The target is phytoene synthase from Corynebacterium, or possibly one domain of it.

Target sequence: MSGAWQEQPAKLLHHYDRSAQHAAHEIIRRYSSSFFLASNLLRGHVKTDIRSLYAVVRIADEIVDGAGYGAGLSTEQCRQLLDEYERKVLAAPQQRLHSDPVLHAYAITARRCGFTDEHLVAFFASMRRDLEKQTCNKQQEFDAYIYGSAEVIGLLCLQVFLVGRKPSAQARLSMEHGARKLGAAFQKINFLRDIANDTEFLGRQYFPQLKDNDLDDAIKAELVADIRTDLDTARRSIFYLPLDARLGVIAALEIFSELTKDIDRISAAELLKTRVSLSPARKALVLSRVPRIAWIRVASRRKNN

Starting minibinder sequence: MTLEELDKMRKEQDQKIDEIIKKIIKQLNTGSNEEEYKKLKKEFKKSMFIYMDILGMEEEEEEEEEEE

In silico complex, binder last:
């Protein structure tokens, strides 16, 4: 009787697991971002796990700035919700069943991928900084904010990519450094791209260079150079990534690289008036380069042989 | 499969992806048929995954040759 009984309970749980993962997918689909385009080039468990992770990140963002604001919650009410959500997220891997489907799907991912508390703690610390509208007065504060808000998400994504794989210590360190810098670059690009939309301040207050100065061409050039350094660091590690993730990561990197080029081409004065974006046709053209970029490593090995 | 055969398959798939992208860009510029656009996006995704499978097979073949 043991096999039949064990199989039936496993089928009930599996059905709920799948239902919860579908609910997490709907959160991401409804809250679409530029990242969604790149995520469509992820495959298998990587796609499911990235979407489950992103759903948690999105809900935390909604508590801080989106639905929490729309529901008329005070900052203190949002803080209480954020603190409770953090507690549930940190505890989630320890339970096999969650009544919150997004937490349930996340718990599956966190157990499979071995997420540690320290990355999530840093993420929620940055979410609290956003909730309280704290500015970054010094580079060290900005670096800490970027670490929690973006770099740890990159590291968690890398853990998803590497499930069941044991890269060399050198490859892992390279990929970890690249994942952090890709996350940092994406966040910095988003802040700079959206600076026109934040007339009072939200995004403008994060760059320490803008604390006492308006954006000008010299400051813009400095910020763009910093972003390009991060993107170049990320490029150096791409070819260590598993193929299930490689095309999607290349796509995201190339799209954001093109966006950075567009930001660089316009004046600071124009950037303050106009949000920079890529047309769908330009994104499609950028995506046409992805197969060739993915091939470069294989072609390189053949030449060296 | 040999690396030469895999290279041929990869180049054929790369050409197919380029053709799909040209059609997608045409649809985006003309705005003429939303259903065709959805079909082309599905074709693009499928072709990209086939390309990834070919890359995986090529990497496996090179690893085997290096071990020998």
């Amino acid at each position: 009787m043991s096999g039949a009984w064990q199989e039936q309970p496993a089928k009930l749980l599996h059905h709920y697991d799948r239902s919860a993962q579908h609910a997490a997918h709907e959160i991401i689909r409804r809250y679409s971002s530029s990242f969604f385009l790149a995520s469509n080039l992820l495959r298998g468990h990587v796609k499911t796990d990235i979407r489950s992770l992103y759903a948690v990140v999105r809900i935390a963002d909604e508590i801080v700035d989106g639905a929490g604001y729309g529901a008329g919650l005070s900052t203190e009410q949002c803080r209480q919700l954020l603190d409770e959500y953090e507690r549930k997220v940190l505890a989630a891997p320890q339970q096999r069943l969650h009544s919150d489907p997004v937490l349930h799907a996340y718990a599956i991912t966190a157990r499979r991928c071995g997420f540690t508390d320290e990355h999530l703690v840093a993420f929620f610390a940055s979410m609290r900084r956003d909730l309280e509208k704290q500015t970054c007065n010094k580079q060290q504060e900005f670096d800490a904010y970027i670490y929690g808000s973006a770099e740890v998400i990159g590291l968690l994504c890398l853990q998803v990519f590497l499930v069941g794989r044991k890269p060399s210590a050198q490859a892992r360190l390279s990929m970890e450094h690249g994942a952090r810098k890709l996350g940092a670059a994406f966040q910095k690009i988003n802040f700079l791209r959206d600076i026109a939309n934040d007339t009072e301040f939200l995004g403008r207050q994060y760059f320490p260079q803008l604390k006492d100065n308006d954006l000008d061409d010299a400051i813009k050039a400095e910020l763009v150079a910093d972003i390009r350094t991060d993107l170049d660091t990320a490029r150096r590690s791409i070819f260590y990534l598993p193929l299930d993730a490689r095309l999607g990561v290349i796509a995201a990197l190339e799209i954001f690289s093109e966006l950075t080029k567009d930001i660089d081409r316009i004046s600071a004065a124009e950037l303050l008036k106009t949000r920079v974006s890529l047309s769908p046709a330009r994104k499609a053209l950028v995506l046409s380069r992805v197969p060739r970029i993915a091939w470069i490593r294989v072609a390189s090995r053949r030449k060296n042989n | 499969m040999t690396l030469e055969e895999l290279d041929k398959m990869r180049k054929e798939q790369d050409q197919k992806i380029d053709e799909i992208i040209k059609k997608i860009i045409k649809q985006l510029n003309t705005g003429s048929n939303e259903e065709e656009y959805k079909k082309l996006k599905k074709e693009f995704k499928k072709s990209m995954f086939i390309y990834m499978d070919i890359l995986g097979m090529e990497e496996e073949e090179e690893e085997e040759e290096e071990e020998e």

All structures and outcomes here were predicted rather than measured, and real binding may differ.

## Mutant 1: Leu3 and Asp14

With phenylalanine in place of Leu3 and tyrosine in place of Asp14, the binder finished about level with the parent sequence in silico. Phe3 reached the target's Val298 and Arg302, whereas leucine had lacked a consistent partner, and Tyr14 rested against target Pro291, which aspartate had only grazed. Added contact brought no clear advantage, and neither substitution was kept.

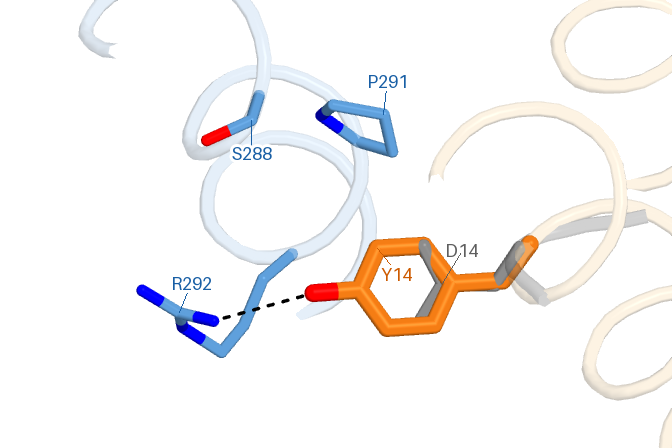
Tyrosine (orange) in place of binder Asp14 (gray), with target Ser288, Pro291 and Arg292 (blue). Only one of the repeated predictions is pictured each time, with dashes for its possible hydrogen bonds; the text counts only contacts that most of the models share.

## Mutant 2: Asp7 and Ile17

Glutamine in place of Asp7, with leucine in place of Ile17, underperformed in silico and was dropped. Binder position 7 exchanged a glancing contact with target Trp295 for one with Arg302, while Leu17 lay against target Pro291 as isoleucine had. These small differences did not explain the setback.

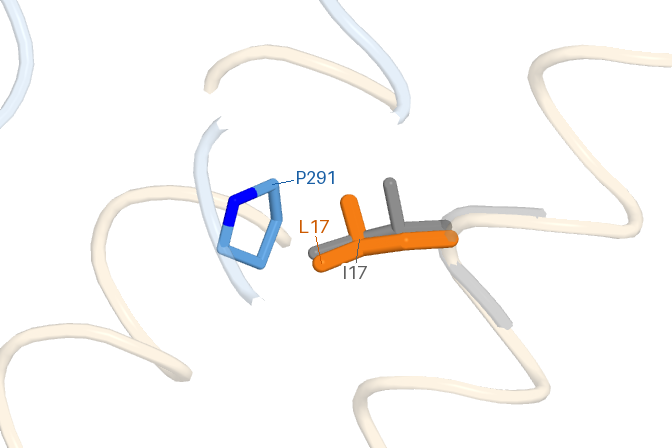
Leucine in place of binder Ile17, beside target Pro291.

## Mutant 3: Arg10 and Met52

The mutant carrying phenylalanine in place of Arg10 and leucine in place of Met52 came out far behind in the prediction, with no reliable placement on the target. In the parent sequence, Arg10 lay against target Trp295, and Met52 sat among target Arg43, Leu243, Asp244 and Leu247. Arginine's positive charge suits an aromatic ring, so losing that pairing may have mattered, but either substitution could have been responsible.

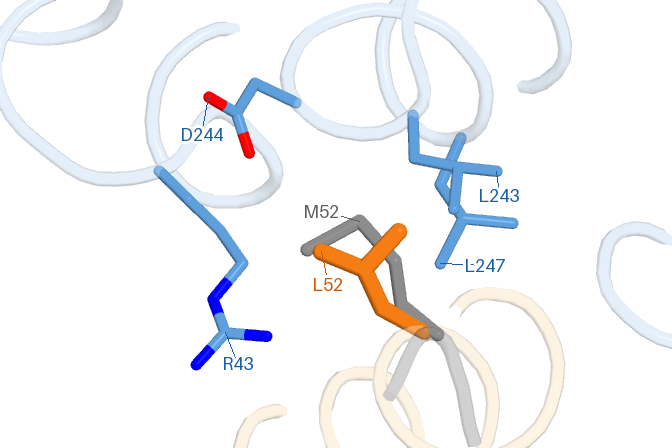
Leucine in place of binder Met52, with target Arg43, Leu243, Asp244 and Leu247.

## Mutant 4: Asn29

Alanine in place of Asn29 left the prediction essentially unchanged and was not adopted. The binder's asparagine had only brushed target Ala281, and alanine made no lasting contact, suggesting that the amide contributed little.

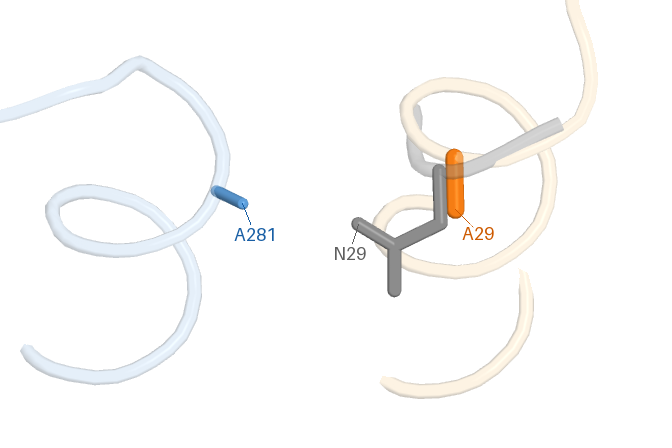
Alanine in place of binder Asn29, with target Ala281.

## Mutant 5: Glu66

Asparagine in place of Glu66 roughly matched the parent sequence in silico and was not kept. Near the binder's C-terminus, glutamate had no stable partner at this stage, and asparagine merely skimmed target Asn305. Removing the charge apparently cost little.

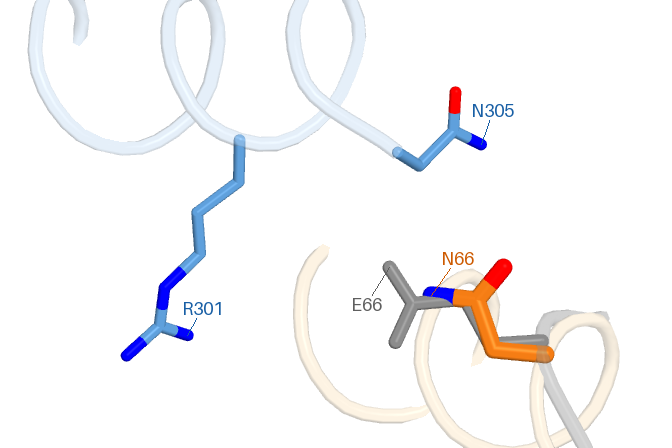
Asparagine in place of binder Glu66, with target Arg301 and Asn305.

## Mutant 6: Arg10 and Phe49

Histidine in place of Arg10 and arginine in place of Phe49 together underperformed badly in silico, yielding no dependable complex. The mutant gave up both the arginine against target Trp295 and the ring covering target Leu41, Leu42 and Arg43. A positive charge might fit poorly beside leucines and another arginine, although its effect was not isolated.

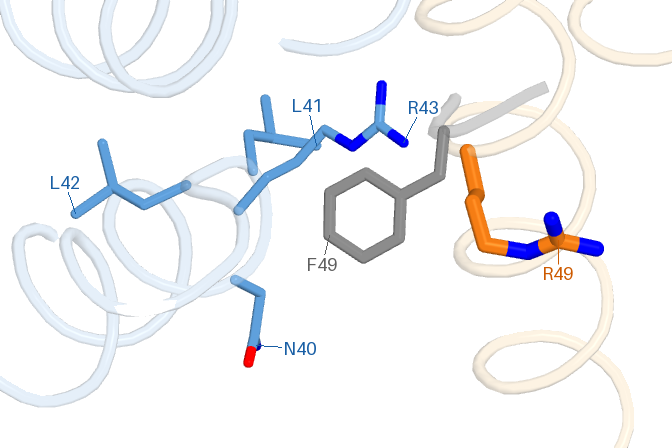
Arginine in place of binder Phe49, with target Asn40, Leu41, Leu42 and Arg43.

## Mutant 7: Asp14 and Phe44

With asparagine in place of Asp14 and threonine in place of Phe44, the binder fell far behind in the prediction and could not be positioned reliably. Its Asp14 had hardly met target Pro291, whereas its Phe44 had pressed against target Leu287. Trading that large hydrophobic ring for a small polar side chain seemed the likelier cause, though the pairing left this unproven.

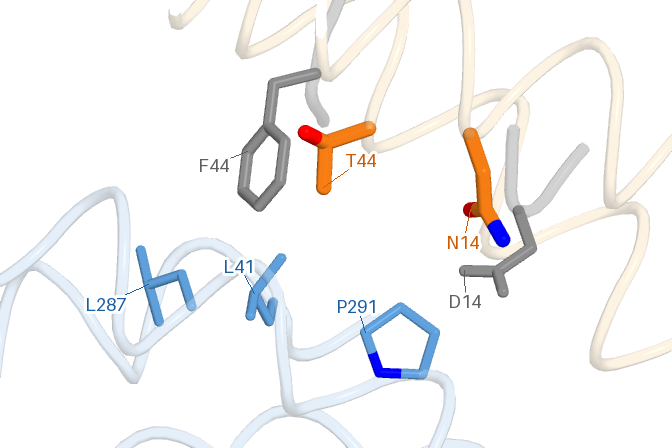
Threonine in place of binder Phe44 and asparagine in place of Asp14, overlaid on the parent's pose with target Leu41, Leu287 and Pro291.

## Mutant 8: Met48 and Tyr51

Glutamine in place of Met48, combined with methionine in place of Tyr51, underperformed by a wide margin in silico, leaving the binding arrangement uncertain. Binder Met48 had nestled among the target's hydrophobic Leu41, Val290 and Pro291. Binder Tyr51 had leaned on that proline and hydrogen-bonded to its backbone. Burying an amide there may have been costly, and methionine lacks tyrosine's hydroxyl, so both substitutions were plausible causes.

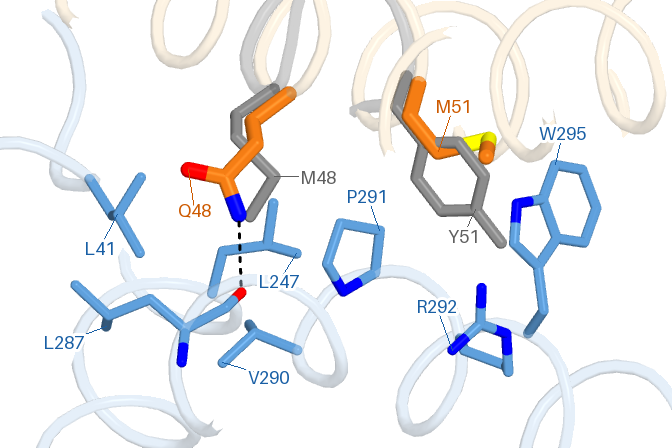
Glutamine in place of binder Met48 and methionine in place of Tyr51, with target residues including Leu41, Val290 and Pro291.

## Mutant 9: Arg10 and Asp14

Glycine in place of Arg10 and phenylalanine in place of Asp14 put the binder behind in the prediction. Gly10 scarcely reached target Trp295, although binder Asp7 and Tyr51 now met that ring, and Phe14 settled against target Pro291 and Arg292. Meanwhile, the binder's second helix lost contacts with target Leu42, Ala294 and Val298. Those losses, or glycine's tendency to loosen helices, may have outweighed the gains. The starting binder remained the parent sequence.

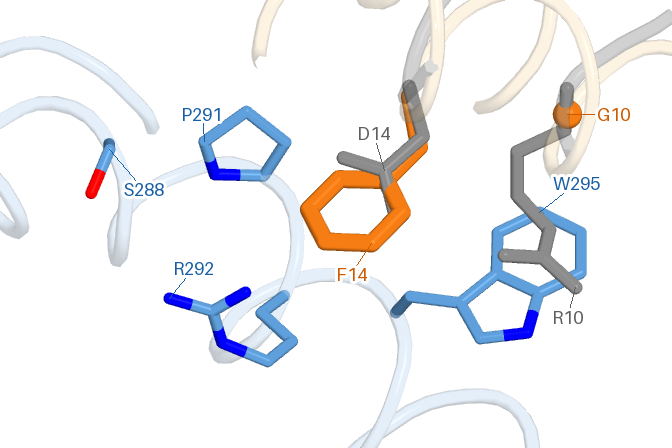
Phenylalanine in place of binder Asp14 and glycine in place of Arg10, with target Ser288, Pro291, Arg292 and Trp295.

## Mutant 10: Met52

Glutamine in place of Met52 outperformed the parent sequence in silico and was carried forward. It preserved methionine's contacts with target Leu243 and Leu247 but gave up those with Arg43 and Asp244. Similar in length but polar at the tip, glutamine may have better suited a hydrophobic patch bordered by charges. No new hydrogen bond appeared, however, and the contacts alone did not explain the gain.

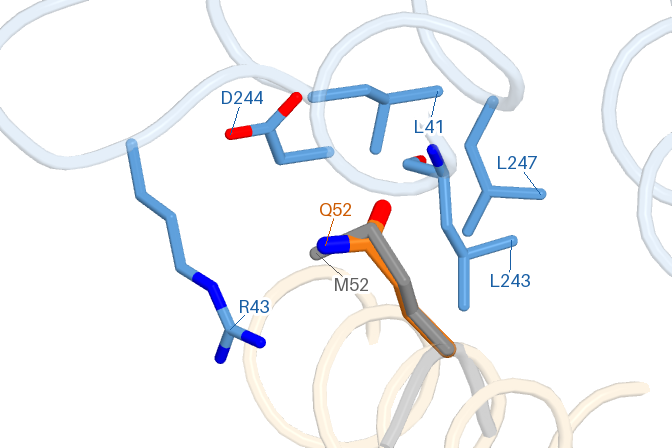
Glutamine in place of binder Met52, with target Leu41, Arg43, Leu243, Asp244 and Leu247.

## Mutant 11: Asp53

Glutamine in place of Asp53 came out far behind the new parent sequence in the prediction, giving no trustworthy complex. The binder's aspartate had formed a salt bridge with Arg43 in a target loop, which a neutral amide cannot reproduce. Because the substitution stood alone, it pointed to this charge pair as an important anchor, and Asp53 stayed.

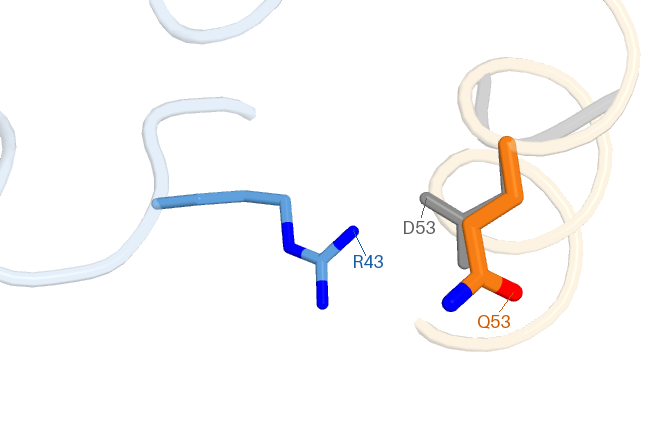
Glutamine in place of binder Asp53, with target Arg43.

## Mutant 12: Glu58 and Glu62

With methionine in place of Glu58 and isoleucine in place of Glu62, the mutant came out ahead in the prediction and became the parent sequence. Both glutamates had formed salt bridges with target Arg302, and Glu62 also with Arg301. Now Met58 lay against target Trp295 and Ile62 against both arginines, whose long carbon stems offer nonpolar surface. Binder Glu63 also paired with target Arg301, and binder Glu59 met target Val298. Added packing with some charge pairing preserved may have explained the gain, but neither substitution could be credited alone.

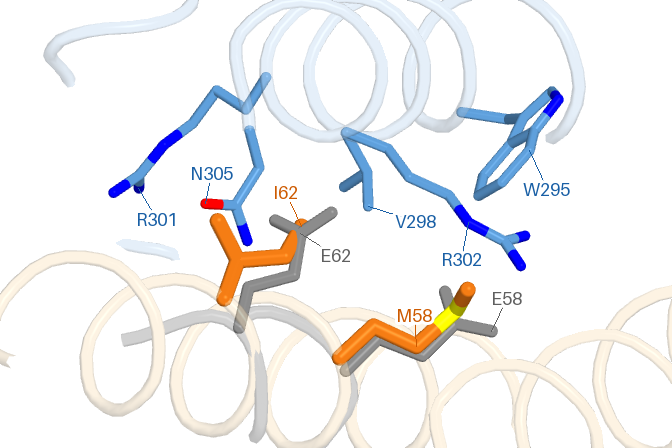
Isoleucine in place of binder Glu62 and methionine in place of Glu58, with target residues including Trp295, Val298, Arg301 and Arg302.

## Mutant 13: Glu4

Aspartate in place of Glu4 made no appreciable difference in silico and was not retained. The shorter acid formed a salt bridge with target Arg302, which glutamate had only grazed. Near the binder's N-terminus, this pair may have been too exposed or mobile to help.

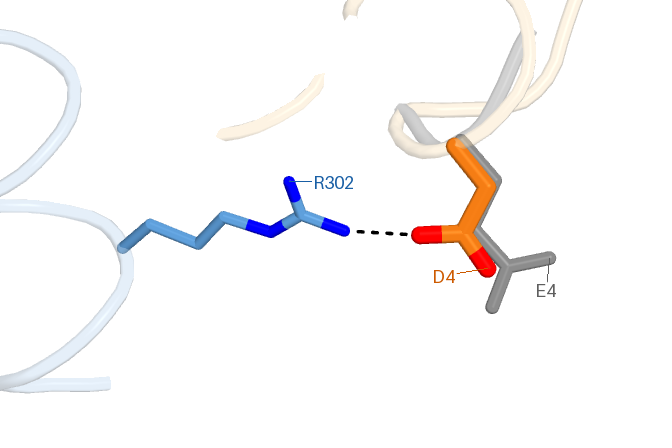
Aspartate in place of binder Glu4, with target Arg302.

## Mutant 14: Tyr51 and Glu66

Valine in place of Tyr51, alongside tyrosine in place of Glu66, underperformed in silico and was set aside. Val51 still touched target Pro291 but lost the hydrogen bond to its backbone. Glu66 by now formed a salt bridge with target Arg301, which Tyr66 exchanged for packing against target Asn305. Either lost polar interaction could have accounted for the decline, despite a new bridge from binder Glu59 to Arg301.

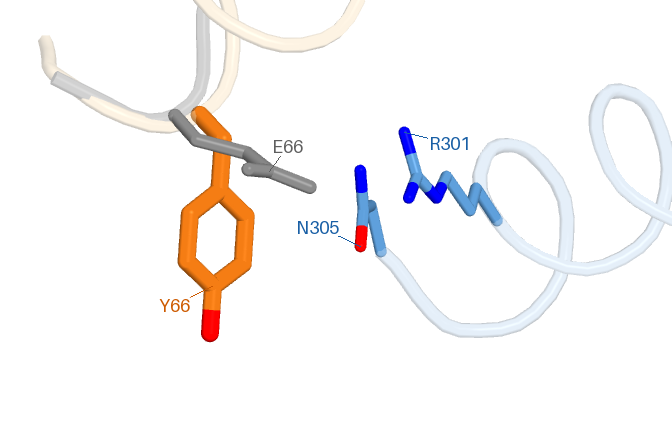
Tyrosine in place of binder Glu66, with target Arg301 and Asn305.

## Mutant 15: Asp7 and Arg10

Tryptophan in place of Asp7 and valine in place of Arg10 left the binder far behind in the prediction, without a credible bound position. Asp7 had only skirted target Trp295 and Arg302, while Arg10 had rested on Trp295. Losing the arginine may again have hurt, though crowding by the new tryptophan or valine's poor fit in helices could also have contributed.

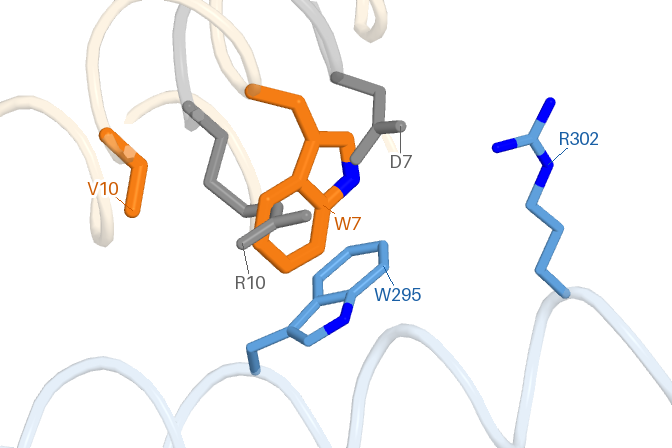
Tryptophan in place of binder Asp7 and valine in place of Arg10, overlaid on the parent's pose with target Trp295 and Arg302.

## Mutant 16: Lys45 and Phe49

Glutamate in place of Lys45, with histidine in place of Phe49, ran about even with the parent sequence in silico and was not adopted. Glu45 removed a positive charge near target Lys47 and added a hydrogen bond to the existing contact with target Asn40. His49 stayed against target Arg43 but traded packing with Leu41 and Leu42 for a hydrogen bond to the Leu41 backbone. Polar gains may have offset hydrophobic losses.

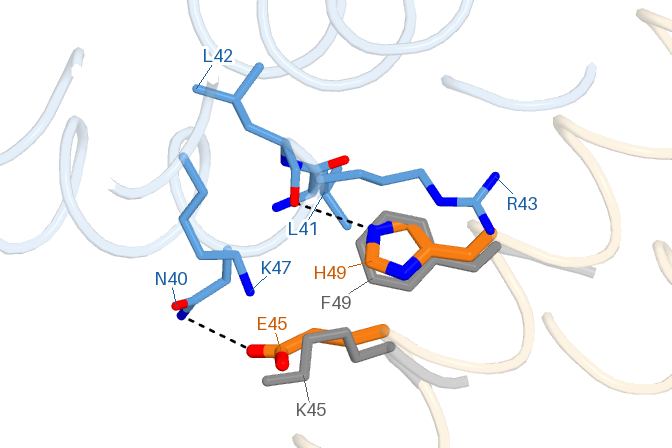
Histidine in place of binder Phe49 and glutamate in place of Lys45, with target Asn40, Leu41, Leu42, Arg43 and Lys47.

## What the predictions favored

Mutant 12 was the best design in silico, carrying glutamine in place of Met52, methionine in place of Glu58 and isoleucine in place of Glu62.

Final sequence: MTLEELDKMRKEQDQKIDEIIKKIIKQLNTGSNEEEYKKLKKEFKKSMFIYQDILGMMEEEIEEEEEE

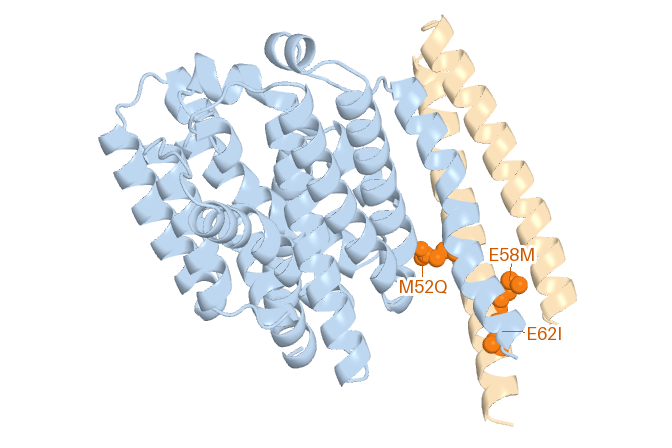
The final complex, with the target pale blue, the binder pale orange and the side chains that differ from the start as orange spheres.

The predictions favored a hydrophobic binder face along the target helix from Pro280 to Val298, supplied by Ile17, Ile21, Ile25, Leu28, Phe44, Met48 and Leu55, though several of these were never varied. Within that face, binder Tyr51 offered both packing and a hydrogen bond to the target backbone.

Around this core, the preferred binder had aspartate at 53 facing target Arg43, glutamine at 52 beside target Leu243 and Leu247, and the nonpolar pair Met58 and Ile62, with nearby glutamates meeting target Arg246 and Arg301. Binder position 49 accommodated phenylalanine, or histidine when accompanied by Glu45.

The clearest change to avoid was neutralizing binder Asp53. Every mutant lacking Arg10, the partner of target Trp295, also fell behind, though always with a second substitution. Similarly paired evidence argued against polar residues at 44 and 48, arginine at 49 and the removal of Tyr51. Extra contacts from the binder's N-terminal tip brought no clear predicted benefit.